# Mutations at the interface between a nanobody and a SAM domain-containing protein

Target, a SAM domain-containing protein from Mycenaceae (possibly a single domain of it): MSSQSAARSISIAGKTIPVPVLTVEKFCTEYALGEEIQKLLEDAKFQSAGALLEVAEGDLEKAGFKLGQIAELKRALREFLAPELAK

Starting nanobody (VHH): QVQLQESGGGLVQAGGSLRLSCAASGRTSSIKLYGWFRKAPGKEREFVAAIFNFIGIAYYADSVKGRFAFSRDNAKNTVYLQMNSLKPEDTAVYYCVADRSLYTVDDESEDVDYWGQGTQVTVSS

Structure prediction before any mutation:
């Protein structure tokens, strides 16, 4: 299957917000998500943190994520994206 | 299909506040981003704010940062734009928008999936 490297910018009305390229492994390490969340992300075939911005919460539930894990993912994604939104 | 219905517009004095609502109906589970655009007479449509549906964080145009707050009520499929410290320059028709994708809606700006009908906001001096 194709690479996920194309998911590097979010376009909002012609404003481009860069999304840093970060592997699932590094994302989980840098944002203290732990091995269990990392395995769930890898089993669901996510290759980068940016790909998680496109998910629906219900799809994560169907993929086996529990309530607390989804909350931790949301926290980490907010921390990951916040510096780019502040620029 | 998704339908968006705005409400909460009106006439307000400069320095005042208004809260816009946008109720979404239809296949809303596919929406990744909600936003607000505005159109003033004689001007191009301009971006106001967007909210990422999954993580609930908002992004604002420079002209409204610190004055507007965008929020989402997941239980009611409704998003809100709290507009404070309003200026005459904020006078416009405000449109709620929704998009099913965050990445490169295209390489073209303004290509969002769904638009509301608009609600008029008039700020008098």
């Amino acid at each position: 299957m194709s690479s996920q490297s194309a998911a590097r910018s979010i376009s909002i009305a012609g404003k481009t917000i860069p999304v840093p390229v970060l592997t699932v492994e590094k994302f989980c390490t840098e944002y203290a998500l732990g091995e269990e969340i990392q395995k769930l992300l890898e089993d669901a075939k996510f290759q980068s943190a940016g790909a998680l911005l496109e998910v629906a919460e219900g799809d994560l539930e169907k993929a086996g994520f529990k309530l607390g894990q989804i909350a931790e993912l949301k926290r980490a994604l907010r921390e990951f994206l916040a510096p780019e939104l502040a620029k | 299909q998704v339908q968006l219905q705005e409400s909460g517009g009106g006439l307000v004095q400069a320095g005042g506040s208004l809260r816009l609502s946008c109720a979404a109906s239809g296949r809303t589970s596919s929406i990744k981003l909600y936003g607000w655009f505005r159109k003033a007479p004689g001007k191009e449509r301009e971006f106001v704010a967007a909210i990422f549906n999954f993580i609930g964080i908002a992004y604002y145009a420079d002209s409204v940062k610190g004055r507007f707050a965008f929020s989402r009520d997941n239980a009611k499929n409704t998003v809100y734009l709290q507009m404070n410290s309003l200026k005459p320059e904020d006078t416009a028709v405000y449109y709620c928008v929704a998009d099913r994708s965050l990445y490169t809606v295209d390489d073209e700006s303004e290509d969002v999936d769904y638009w509301g009908q608009g609600t008029q906001v008039t700020v008098s001096s």

The site combines a strand-and-loop segment of the target, including I10, S11, I12 and I17, with a mostly helical surface around E54, R78 and L85. Residues are numbered sequentially along each chain, not by an antibody scheme. All structures here are predicted, and the binding outcomes are computed from their interfaces rather than measured. Each round mutates the parent sequence, meaning the best design so far, and is compared with it.

## CDR contacts along the target strands

In round 1, L33→Q in CDR1 is predicted to be harmless. Glutamine keeps the leucine's contact with target I12 and adds a hydrogen bond to the backbone of target S11. Losses elsewhere, including the bond from binder Y59 to target K15, may offset this gain. The parent keeps L33.

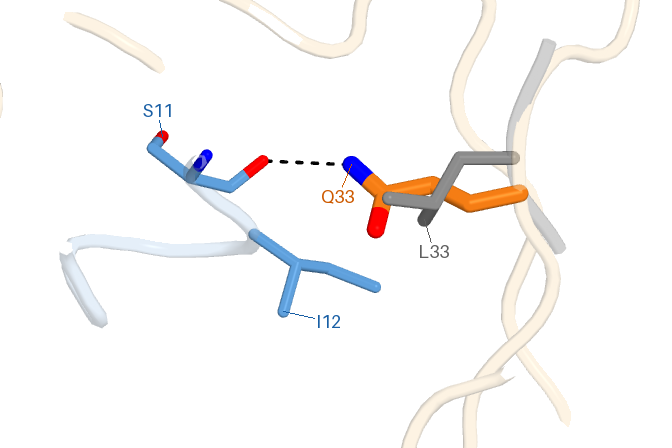
L33→Q beside target S11 and I12, with the old side chain gray, the new one orange and target residues blue. Only one of the repeated predictions is pictured each time, with dashes for its possible hydrogen bonds; the text counts only contacts that most of the models share.

Round 2 tests Y59→S in CDR2, which is predicted to be harmful. Tyrosine lies against target K15, I17 and L85 and hydrogen-bonds to the lysine. Serine only grazes this surface and is probably too short to cover it, so Y59 stays.

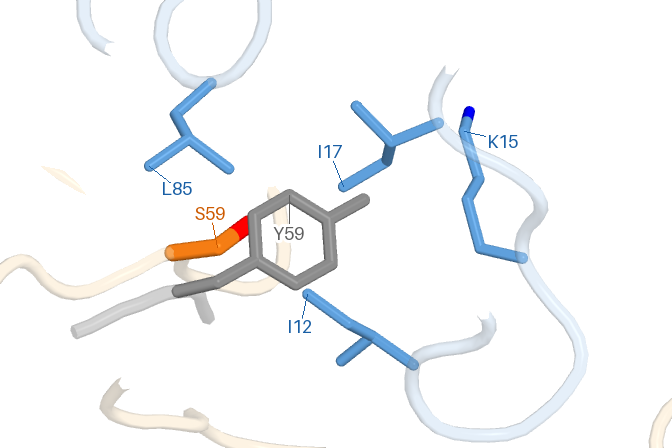
Y59→S with target I12, K15, I17 and L85.

The CDR3 mutation L102→V is predicted to be helpful in round 3. Valine gives up leucine's contacts with target I10, S11 and L53 in this model but preserves the backbone hydrogen bond to target E54. Neighboring binder S101 gains its own bond to that glutamate, suggesting that a compact side chain lets the loop settle around it. V102 enters the parent sequence.

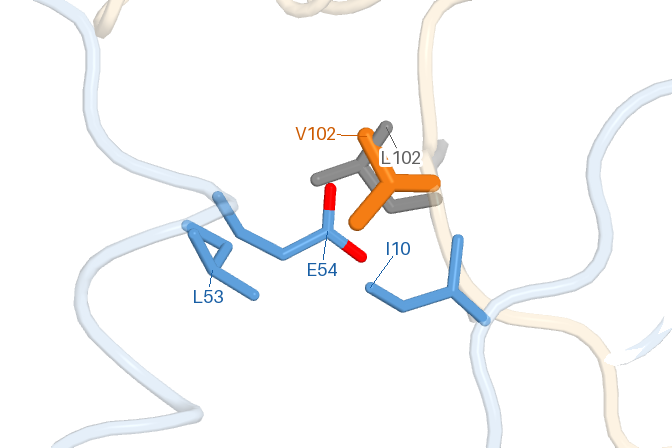
L102→V with target I10, L53 and E54.

Round 4 introduces Y59→N, predicted to be harmful. Of the tyrosine's partners, asparagine retains only target L85, and binder I55 also loses its packing against target R78. As with serine, a small polar group seems unable to replace the broad ring, and the mutation is dropped.

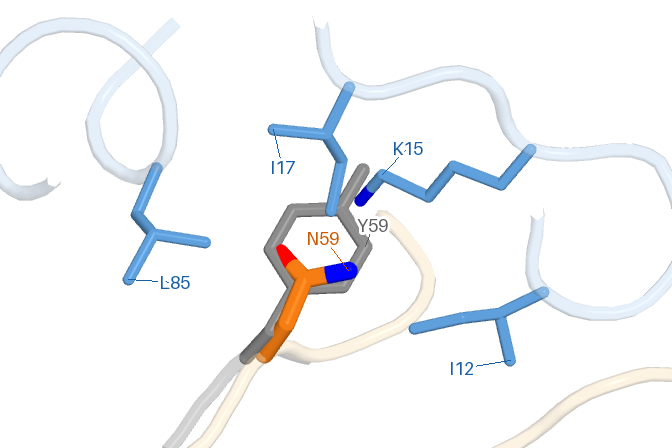
Y59→N with target I12, K15, I17 and L85.

## CDR2 between the strands and the C-terminal helix

For I57→V, in round 5, the predicted effect is neutral. Valine still reaches target L85 and also rests against target R78, so isoleucine's extra carbon appears dispensable. The parent is unchanged.

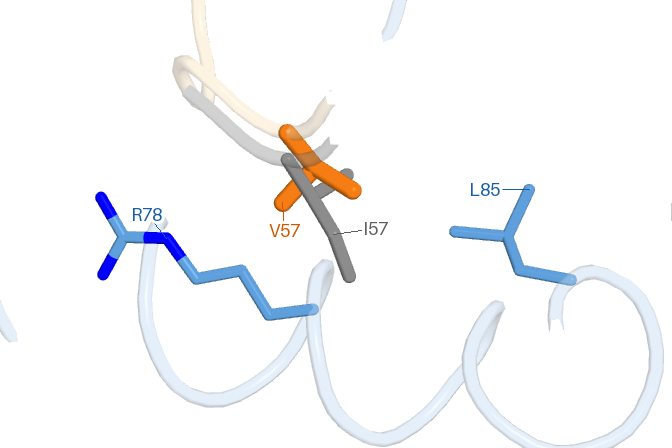
I57→V with target R78 and L85.

Round 6 combines F52→Y/T104→Q and is predicted to be strongly harmful. Tyrosine keeps the contacts with target I10 and L85 but loses target L81, while Q104 in CDR3 adds a hydrogen bond to an existing contact with target S11. Placing a hydroxyl among aliphatic side chains may be costly, although the two mutations cannot be separated. Neither is kept.

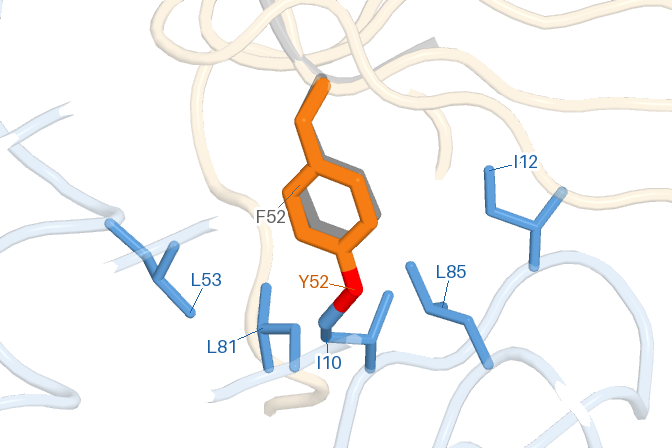
F52→Y with target I10, I12, L53, L81 and L85.

In round 7, A50→F is predicted to be helpful. Alanine scarcely reaches target I12, whereas phenylalanine packs against target I10, I12 and I17. The ring probably fills a gap over these hydrophobic residues, outweighing the lost hydrogen bond between binder Y59 and target K15. F50 is carried forward.

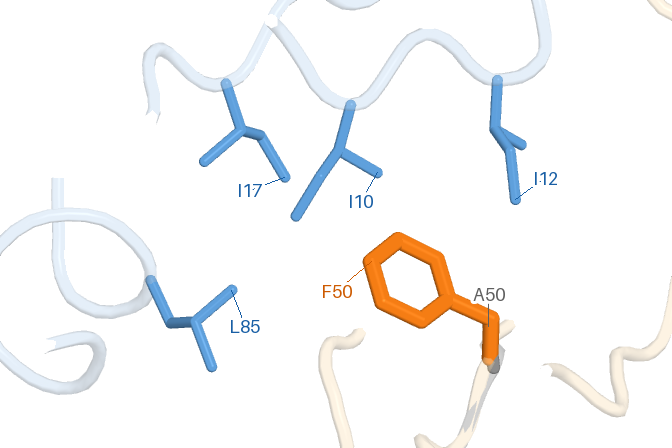
A50→F with target I10, I12, I17 and L85.

## CDR3 and the surface around target S11 and E54

S109→D, the mutation in round 8, is predicted to be harmless. Serine only brushes target A13, and aspartate finds no stable partner, consistent with a peripheral position. Binder Y59 regains its bond to target K15 without evident benefit, and the parent retains S109.

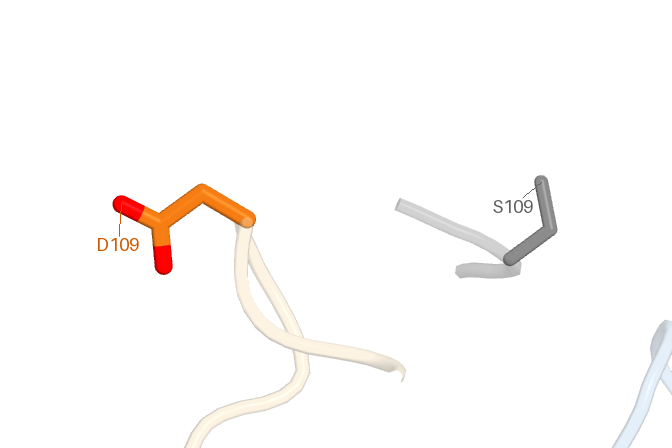
S109→D, with the old binder overlaid on the new pose and no target residue near enough to draw.

Round 9 makes V102→F, which is predicted to be very harmful. The ring adds contact with target I10, but the hydrogen bonds to target E54 from the position 102 backbone and from binder S101 both disappear. Binder Y103 also loses target S9 and V19. The extra bulk seems to displace the loop, and valine remains.

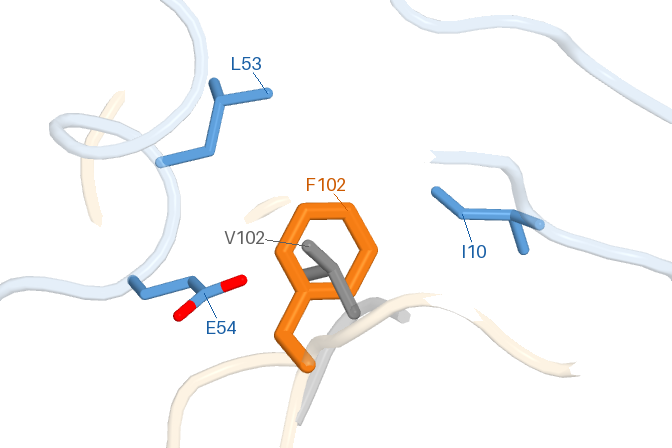
V102→F with target I10, L53 and E54.

Y103→N is predicted to be harmful in round 10. Tyrosine spans target R8, S9, V19 and E54 and hydrogen-bonds to the backbone of target G50. Asparagine merely skims target S9 and I10, and binder S101 loses its bond to target E54. The ring, which is retained, probably both covers this surface and steadies the loop.

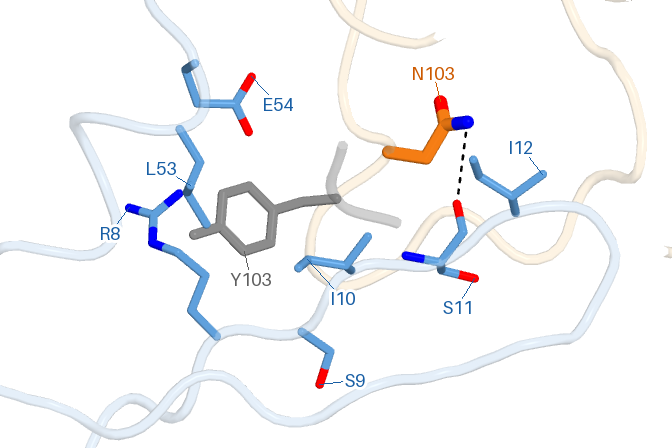
Y103→N with target R8, S9, I10, S11, I12, L53 and E54.

In round 11, S109→P is predicted to be neutral. A glancing contact with target A13 gives way to one with target S11, and binder Y59 again recovers its bond to target K15. The loop apparently tolerates proline's restricted backbone here, but the mutation is not adopted.

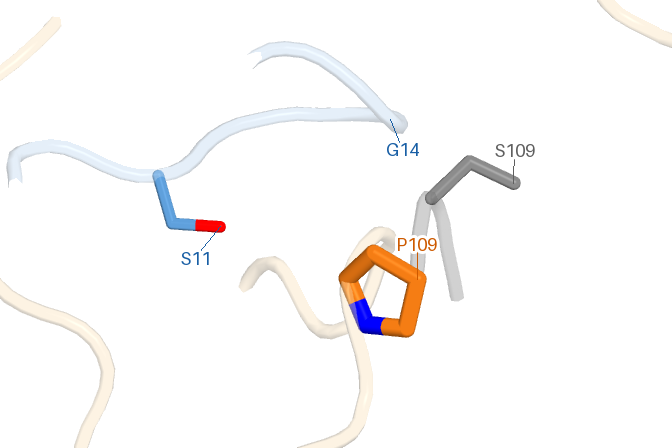
S109→P near target S11 and G14, with the old binder overlaid on the new pose.

## Side chains surrounding target I10

The round 12 pair, F50→A/D107→N, is predicted to be harmful. Alanine gives up the ring's packing against target I10, I12 and I17, while position 107 stays in marginal contact with target S11. Round 7 makes the reversion the likelier cause, though D107→N is not tested alone. Both are discarded.

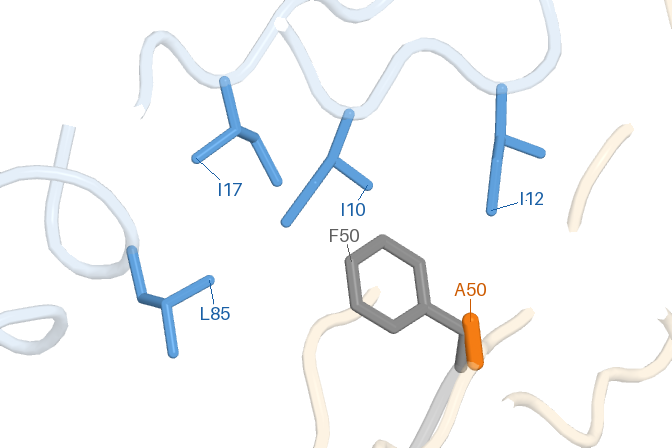
F50→A with target I10, I12, I17 and L85.

Round 13 tries F50→M, predicted to be harmless. Methionine covers the same target isoleucines and also reaches target K15. This suggests that the position needs hydrophobic bulk more than aromaticity. With no clear gain, F50 stays.

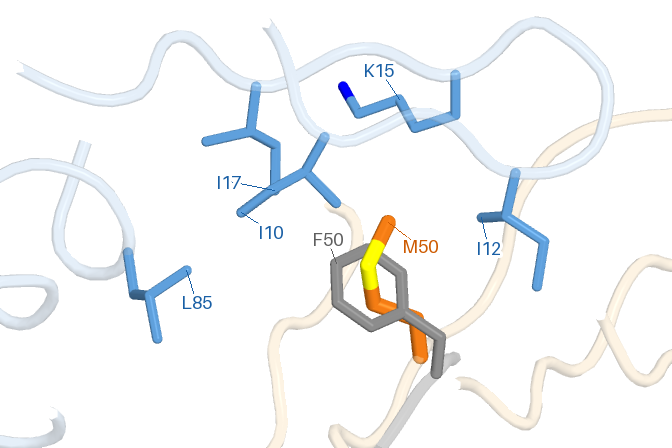
F50→M with target I10, I12, K15, I17 and L85.

In round 14, S101→Q/V102→Y is predicted to be severely harmful. Both positions lose their hydrogen bonds to target E54. Glutamine makes no lasting contact, while tyrosine lies against target I10 and L53 and bonds to the latter's backbone. The result echoes round 9 and is consistent with a ring being too large at 102, although Q101 may contribute. The parent stands.

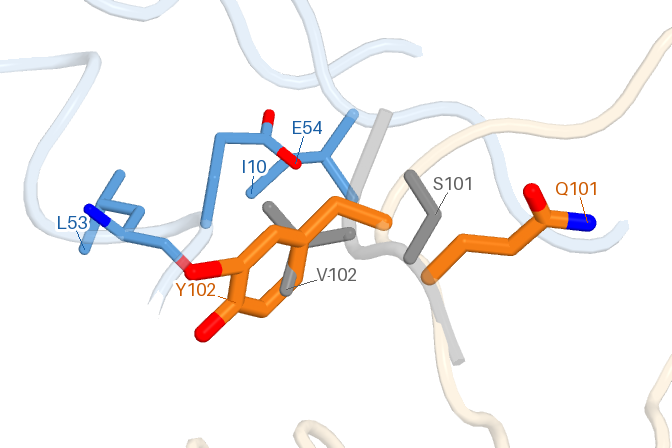
S101→Q/V102→Y with target I10, L53 and E54.

F52→I, in round 15, is predicted to be helpful. The residue's own contacts do not explain this, since packing against target I10, L81 and L85 gives way to light contact with target I10, L53 and L81. The smaller side chain may instead let other residues seat better: binder L33 reaches target I10, binder V97 meets target I12, and binder V102 forms a backbone-to-backbone hydrogen bond with target S11. I52 joins the parent sequence.

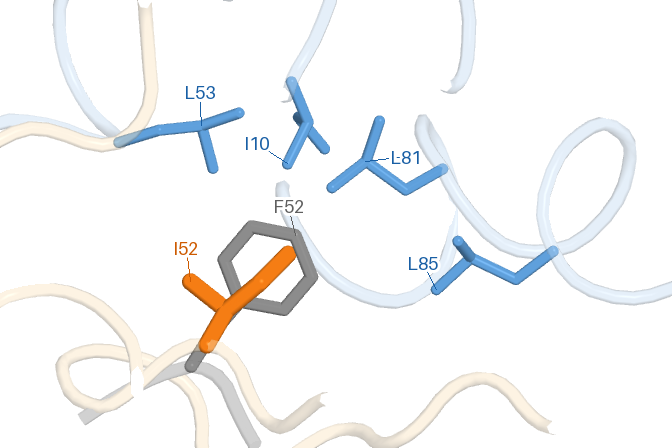
F52→I with target I10, L53, L81 and L85.

## CDR2 and CDR3 on the flanks of the site

Round 16 applies I57→S/D99→N, a pair predicted to be helpful. Serine largely withdraws from target R78 and L85, while asparagine packs against target I12, where aspartate had only grazed target S11. Binder F50 gains target L85 and binder I52 firms up against target I10, although binder R72 now lies near the like-charged target R78. Removing a negative charge beside hydrophobic residues may help, but neither mutation can be credited alone. Both are carried forward.

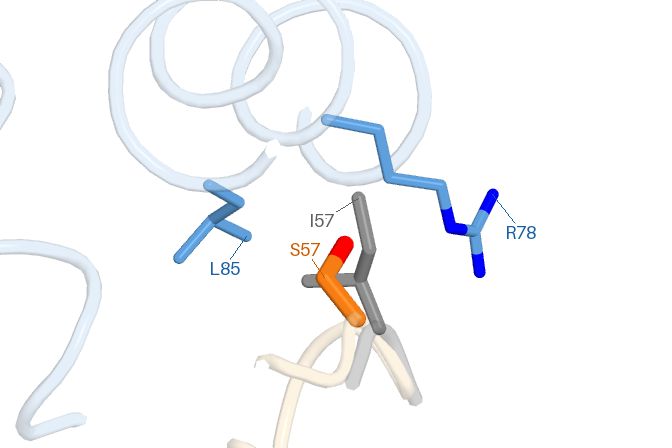
I57→S with target R78 and L85.

In round 17, Y103→F is predicted to be harmless. Phenylalanine loses the hydrogen bond to the backbone of target G50 but keeps the tyrosine's packing and adds target I10. Taken with round 10, this suggests that the ring matters more than its hydroxyl. The parent keeps Y103.

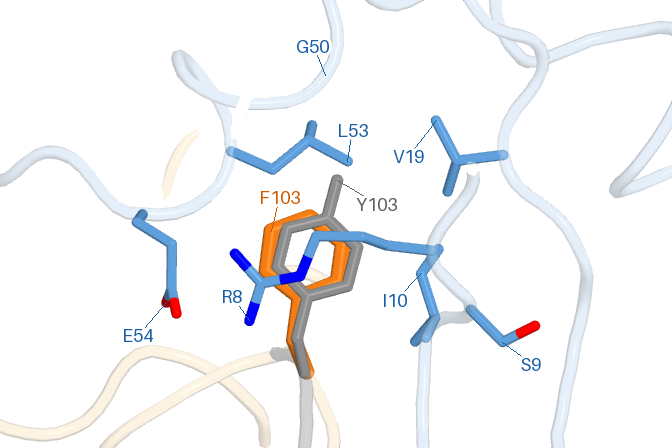
Y103→F with target R8, S9, I10, V19, G50, L53 and E54.

## The whole interface

The best design comes from round 16 and carries A50→F/F52→I/I57→S/D99→N/L102→V. It is predicted to bind far better than the starting nanobody, and its interface is modelled with confidence.

Final sequence: QVQLQESGGGLVQAGGSLRLSCAASGRTSSIKLYGWFRKAPGKEREFVAFIINFIGSAYYADSVKGRFAFSRDNAKNTVYLQMNSLKPEDTAVYYCVANRSVYTVDDESEDVDYWGQGTQVTVSS

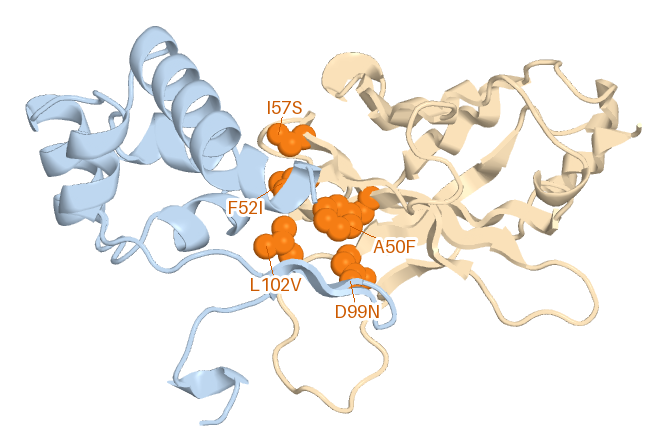
The final complex, with the target pale blue, the binder pale orange and side chains that differ from the start as orange spheres.

Against this target, the predictions favor hydrophobic coverage of the strand isoleucines I10, I12 and I17. Binder position 50 does best with a large nonpolar residue, either phenylalanine or methionine, while nearby position 52 prefers isoleucine to phenylalanine. Aromatic residues extend the coverage, with tyrosine at 59 and tyrosine or phenylalanine at 103. Binder F54 and I55 contact the helical surface around target K74 and L77, but neither is varied.

In CDR3, the predictions favor a compact valine at 102 beside S101, an arrangement that lets both hydrogen-bond to target E54. Binder S57 and N99 are favored as a pair, and position 109 tolerates both substitutions tried. The changes to avoid are small polar residues at 59 or 103, alanine at 50, aromatic bulk at 102, and the combination F52→Y/T104→Q.